The target was an ArsR family transcriptional regulator from Sorangium cellulosum: MLNHMVQCSSARLDASFAALSDATRRGVLEQLGRADASITDLAERFHMTLTGMKKHVGVLERAGLVTTEKVGRVRTCKLGPRGLDEETAWIERYRQLWAARFDELDKVIEELKRKENVDGRK

The starting design was a 76-residue minibinder: MSRRERRRALRRLEREEREIRRHFRAFERAIAEAERDGDPDISAVIRVFKYLLAFRRPAPSFRDLQRDALDLLAEV

In silico complex, binder last:
């Protein structure tokens, strides 16, 4: 049971980071953080075809980062309800992992510097 | 390995470490800025992710750097 829960969370994070790897999709999310928008409005703002923007929105929607609702002939996009809380938590753990890796390397480099100073005196 | 060669290798390791660390510190600064007022908004998180991506480009070189540092330490 626990292993399944971790796998589900990991799969969602993989989808989120794949969606976030594109500069246009990041810009779309920033715009939606300011206000909901139609796909037509987004396409105009980002200087692309409607078909191209639909593709980007589709990737974001499949990742759960946005939702869309069709009101008449207009498809309105908004941020997904969960926001980026899981992504934020993962980012902090990633930072901590790398901070520890740099600390380990620092110890090796400090030891090298210390040994070089001793050898230099002799 | 000569003393001069060891010093040259150590300076190279330090230079390479500084280069990778510069990207990592930019990523850390972005996190600190996003958390300055408490809960970051979505724009702040997206900005942090941009710096994460920038750091991930040089991050693979870290393994080679760490290996080279440990190899040099084993020689001295």
């Amino acid at each position: 049971m626990l292993n399944h829960m971790v796998q589900c969370s990991s799969a969602r994070l993989d989808a989120s980071f794949a969606a976030l790897s594109d500069a246009t999709r990041r810009g779309v999310l920033e715009q939606l953080g300011r206000a909901d928008a139609s796909i037509t409005d987004l396409a105009e703002r980002f200087h692309m075809t409607l078909t191209g923007m639909k593709k980007h929105v589709g990737v974001l929607e499949r990742a759960g980062l946005v939702t869309t609702e069709k009101v008449g002939r207009v498809r309105t996009c908004k941020l997904g309800p969960r926001g980026l809380d899981e992504e934020t938590a993962w980012i902090e753990r990633y930072r901590q992992l790398w901070a520890a890796r740099f600390d380990e390397l620092d110890k090796v480099i400090e030891e090298l510097k210390r040994k070089e100073n001793v050898d230099g005196r002799k | 390995m000569s003393r001069r060669e060891r010093r040259r290798a150590l300076r190279r390791l330090e230079r390479e470490e500084r280069e990778i660390r510069r990207h990592f510190r930019a990523f850390e600064r972005a996190i600190a800025e996003a958390e300055r007022d408490g809960d970051p908004d979505i724009s702040a998180v997206i900005r942090v992710f941009k710096y994460l991506l920038a750091f991930r480009r040089p991050a693979p070189s870290f393994r080679d750097l760490q290996r080279d540092a440990l190899d040099l330490l084993a020689e001295v």

The site ran along the target's C-terminal helix, from about E87 to G120, and onto a neighboring patch that included F17, L20, R26, L29, E30 and L84. The binder laid both of its helices against the long target helix, and its second helix also reached the patch. Every structure and outcome here was computed, and none was measured.

Each trial made one mutation in the reference, meaning the best binder design up to that point. At first, that was the starting design.

Trial 1 made the K50E variant, which was predicted to bind less avidly than the reference. K50, in the binder's second helix, had no consistent partner on the target. The glutamate lay against the target's R26 and formed a salt bridge with it, while the binder's F55 lost contact with the target's F102. An attractive charge pair was evidently not enough here, and the mutation was dropped.

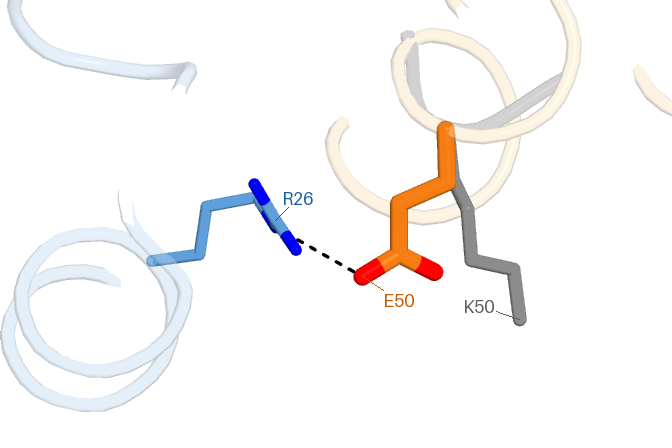
K50E beside the target's R26, with the old side chain in gray, the new one in orange and target residues in blue. The close-ups each come from a single predicted structure, whose polar contacts are dashed; the text counts only contacts that most of the models share.

Trial 2 tested L13Y, after which the predicted affinity was far lower. L13, in the first helix, only grazed the target's L112, yet with tyrosine there the binder could not be placed reliably. A bulky ring with a polar tip may not have fitted the space, though there was no trustworthy structure to confirm it.

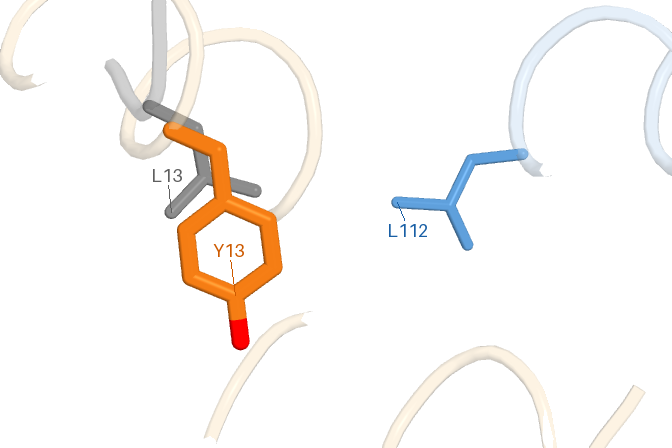
L13Y and the target's L112.

Trial 3 tried S43A, which left the reference as the better predicted binder. S43, in the second helix, had a hydrogen bond to the target's E30. Alanine has no hydroxyl to offer and hardly reached that residue. The lost bond may have contributed, but distant contacts also went: the binder's R3 left the target's E116 and G120, and its F55 left the target's F102.

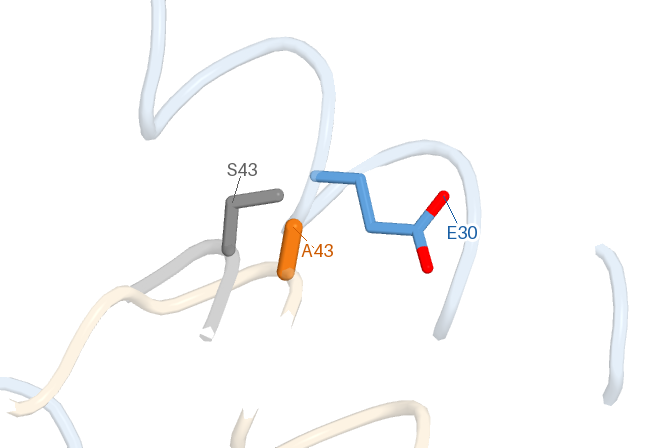
S43A and the target's E30.

In trial 4, the L53Q variant was expected to bind much less avidly than the reference. L53, in the second helix, brushed the target's L20, S21 and R26, whereas the glutamine settled against the target's F17. Nearby, the binder's I42 gained the target's L29 and its I46 lost the target's L84. A polar amide probably sat poorly beside these hydrophobic residues, where it would have had to shed water for little return.

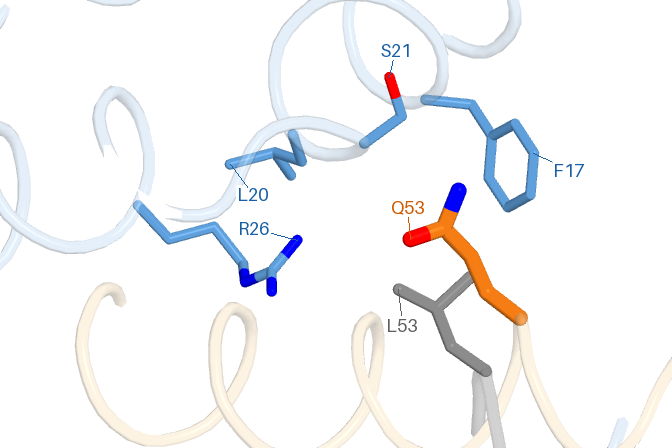
L53Q with the target's F17, L20, S21 and R26.

Trial 5 introduced E28R, and the computed affinity fell sharply. E28, in the first helix, rested against the target's R95 and formed a salt bridge with it. The arginine stayed in contact, but the bridge was gone and two positive side chains now sat together. Repulsion between them was a plausible cause.

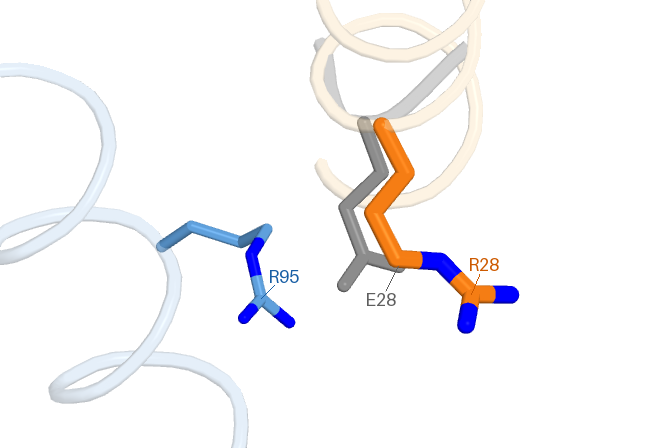
E28R and the target's R95, with the old binder overlaid on the new pose.

With L72I in trial 6, the reference remained the better predicted binder by a wide margin. Near the end of the second helix, leucine and isoleucine both touched the target's L112. Elsewhere, the binder's R3 lost the target's E116 and G120, and its I46 lost the target's L84. Isoleucine branches close to the backbone and suits a helix less well, but the local contacts did not explain so large a drop.

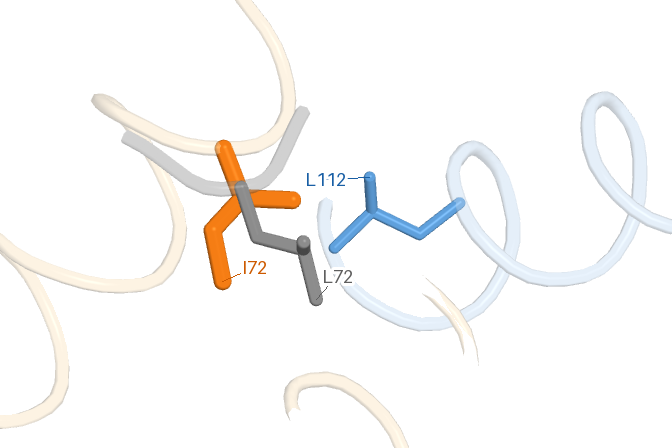
L72I and the target's L112.

The F24V variant of trial 7 was predicted to bind far less avidly than the reference. F24, in the first helix, spread its ring across the target's R95, W98, A99 and F102. The much smaller valine reached only W98 and F102, and the binder's E28 also lost its salt bridge to the target's R95. The ring appeared to fill a broad hydrophobic surface that valine left partly bare.

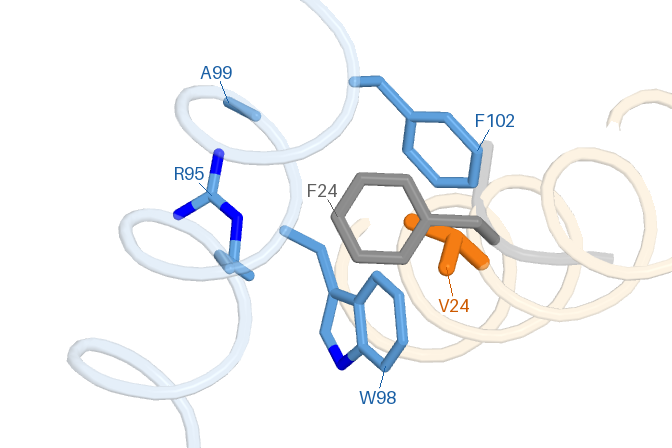
F24V with the target's R95, W98, A99 and F102.

Trial 8 made V45F, after which the modelled affinity was higher. V45, in the second helix, touched only the target's L84. The phenylalanine kept that contact and extended to the target's L20, E87 and I91, while the binder's I42 and I46 gave up their contacts with L84. The larger ring probably filled space between the patch and the long helix that valine could not reach. This variant became the reference.

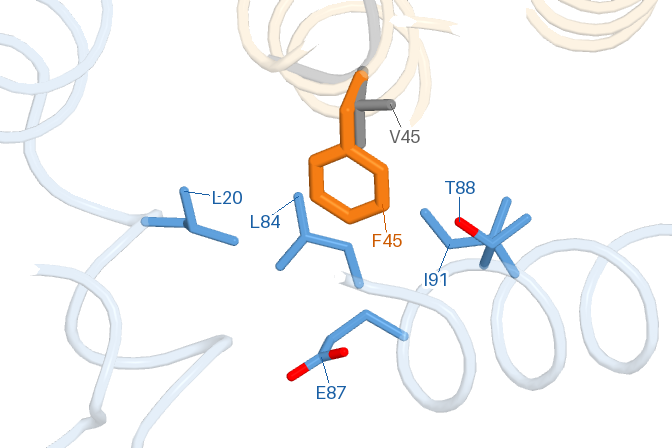
V45F with the target's L20, L84, E87, T88 and I91.

Trial 9 returned to K50E, now alongside F45, and the variant was predicted to outperform the reference. The lysine had only skimmed the target's R26, a residue of like charge. The glutamate again leaned on R26 and formed a salt bridge, while the binder's L52 lost the target's I91. The same bridge had accompanied a worse result in trial 1, so its value seemed to depend on context. Perhaps F45 seated the helix so that the pair could pay off. The design carrying V45F and K50E became the reference.

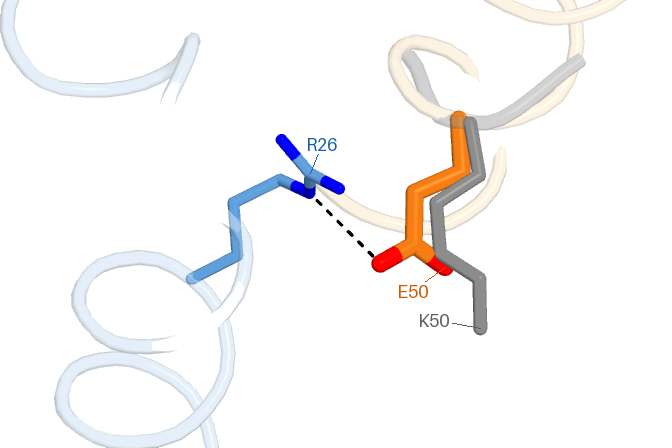
K50E and the target's R26 in the design carrying F45.

In trial 10, the L13R variant was expected to bind much less avidly than the reference. Leucine's light touch on the target's L112 gave way, as it had with tyrosine, to a complex that could not be modelled with confidence. Both replacements were larger and more polar than leucine, which suggested that the position needed a compact hydrophobic residue, possibly to support the binder's own fold.

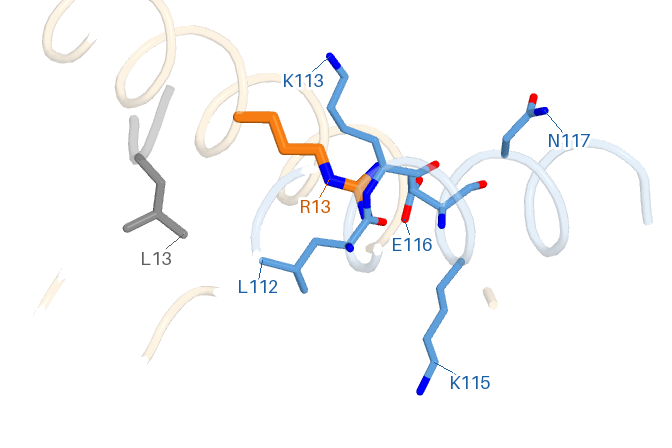
L13R with the target's L112, K113, K115, E116 and N117, the variant overlaid on the earlier design's pose.

After E17R in trial 11, the predicted affinity was about the same. E17, in the first helix, lay along the target's L105 and I109, close to the like charge of the target's D106. Arginine kept the hydrophobic contacts and turned the repulsive pairing into a salt bridge. Water may have screened these charges enough that their sign mattered little. The reference kept E17.

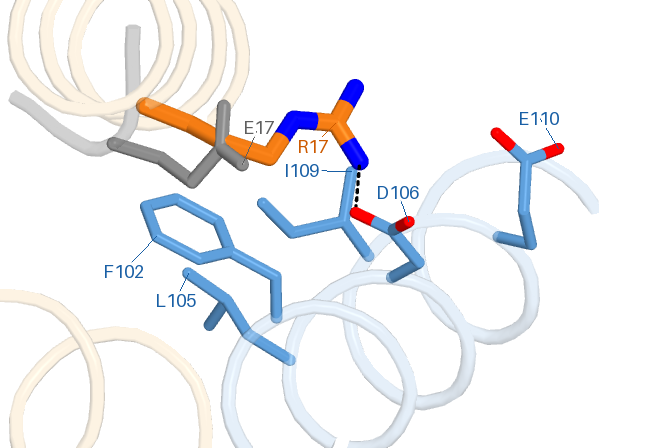
E17R with the target's F102, L105, D106, I109 and E110.

Trial 12 tested V76Y, which roughly matched the reference as a predicted binder. V76, the binder's last residue, touched the target's K115. Tyrosine added contacts with the target's L112 and E116, including a hydrogen bond to E116, while the binder's L73 lost the target's V108. Chain ends tend to be mobile, which may be why the additions counted for little. The mutation was not kept.

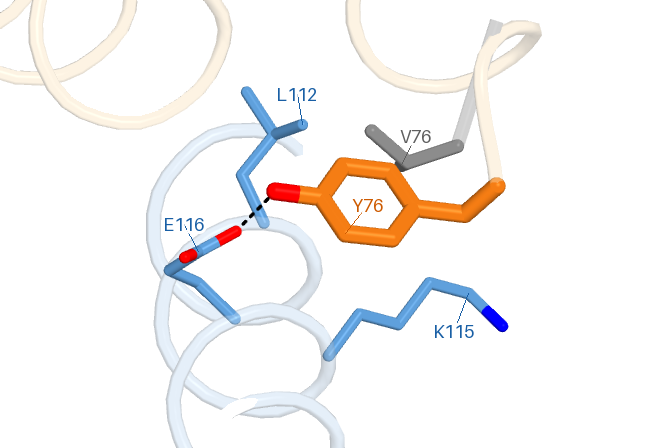
V76Y with the target's L112, K115 and E116.

The E28V variant of trial 13 was predicted to bind about as well as the reference. Valine still rested against the target's R95 but could not form the glutamate's salt bridge, so that bridge seemed dispensable. This suggested that the trouble in trial 5 had come from adding a long, positive side chain more than from removing the acid. E28 stayed.

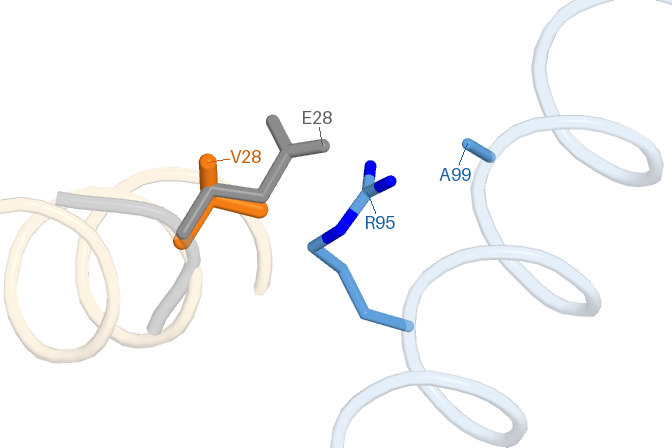
E28V with the target's R95 and A99.

Trial 14 made R21V, and the computed affinity was essentially unchanged. R21, in the first helix, lay against the target's F102 and formed a salt bridge with the target's D106. Valine retained only the F102 contact. As at position 17, a charge pair with D106 appeared to matter little. The reference kept its arginine.

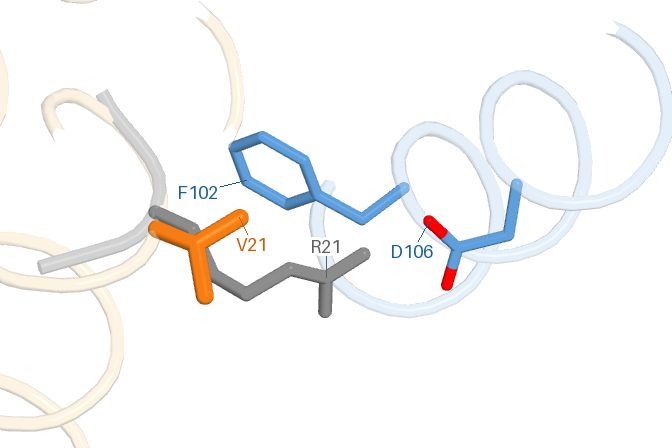
R21V with the target's F102 and D106.

With I42M in trial 15, variant and reference were about level in predicted binding. I42, early in the second helix, touched the target's L79, and the longer, more flexible methionine also reached the target's L29 and L84. Either hydrophobic residue seemed to suit this cluster of leucines, and the wider reach brought no clear gain. I42 was retained.

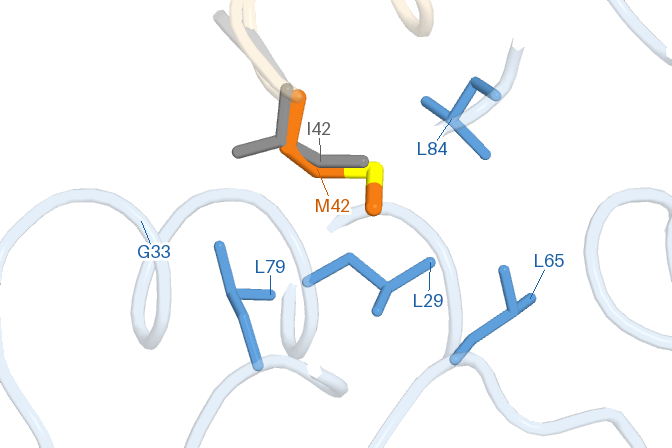
I42M with the target's L29, G33, L65, L79 and L84.

In trial 16, the R7H variant was expected to bind about as avidly as the reference. R7, near the start of the first helix, formed a salt bridge with the target's E116. Histidine stayed against E116 with a hydrogen bond, and the binder's R11 took up a salt bridge to the same glutamate, perhaps making up the difference. The reference was left as it was.

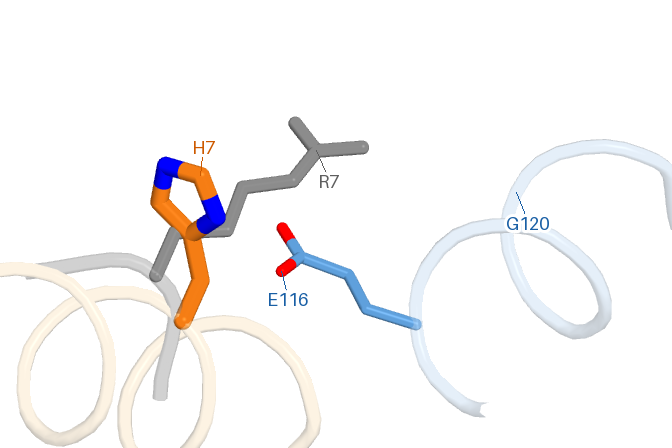
R7H with the target's E116 and G120.

Trial 17 introduced F24E, after which the predicted affinity was much lower. The glutamate touched only the target's F102, abandoning R95, W98 and A99, and the binder's F55 lost the target's Y94. Contacts gained along the second helix did not compensate. As with valine, lost coverage was the likely cost, here probably compounded by a charge beside aromatic rings.

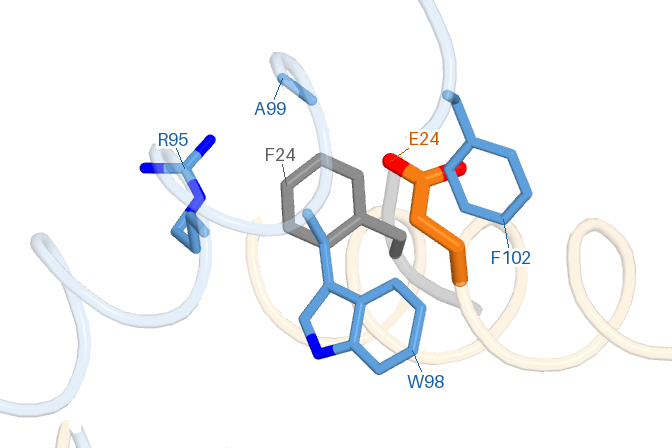
F24E with the target's R95, W98, A99 and F102.

Trial 18 tried F49H, which left the reference far ahead as a predicted binder. F49, in the second helix, nestled against the target's F17, L20 and R26. Histidine kept only F17, and the binder's I46 lost the target's L29. Although histidine is also a flat ring, it is smaller and more polar, and it probably made a poor fit for this largely hydrophobic patch.

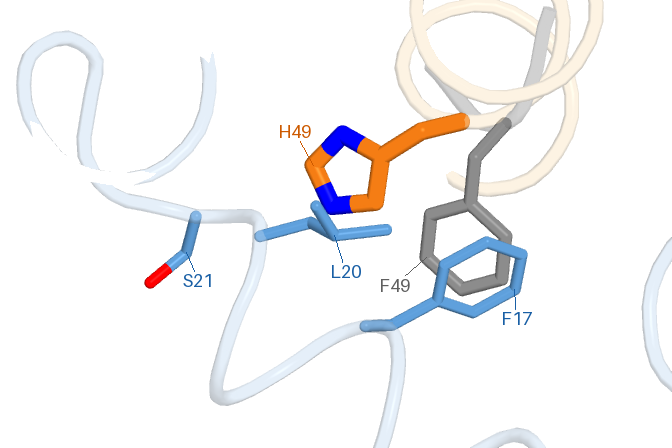
F49H with the target's F17, L20 and S21, the old binder overlaid on the new pose.

The best design overall was the one from trial 9, carrying V45F and K50E. It was predicted to bind better than the starting design, with a confidently modelled interface.

Its sequence was: MSRRERRRALRRLEREEREIRRHFRAFERAIAEAERDGDPDISAFIRVFEYLLAFRRPAPSFRDLQRDALDLLAEV

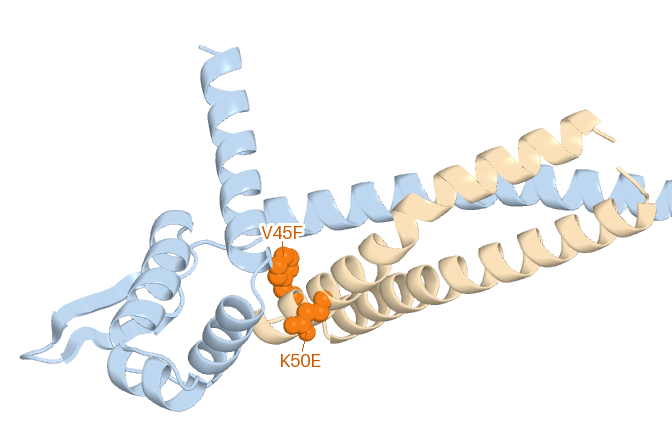
The whole final complex, with the target in pale blue, the binder in pale orange and the side chains that differ from the start as orange spheres.

The predictions favored a binder that covered this target's hydrophobic surfaces with large aromatic side chains. Phenylalanine was preferred at binder position 24, against the target's W98 and F102; at 45, between the target's L20, L84 and I91; and at 49, against the target's F17 and L20. The binder's F27, F55 and F62 also lined the long target helix, though they were never varied. Leucine was favored over the alternatives tried at binder positions 13, 53 and 72, even where its contact with the target was light.

Polar preferences were more conditional. Glutamate at binder position 50, facing the target's R26, was favored only with F45 present, and serine beat alanine at 43 in the starting design. Binder positions 7, 17, 21, 42 and 76 tolerated the changes tried, and 28 accepted glutamate or valine. The predictions argued against shrinking the rings at 24 and 49 or making them polar, putting larger polar residues at 13 or an amide at 53, using isoleucine at 72, and placing arginine at 28 opposite the target's R95.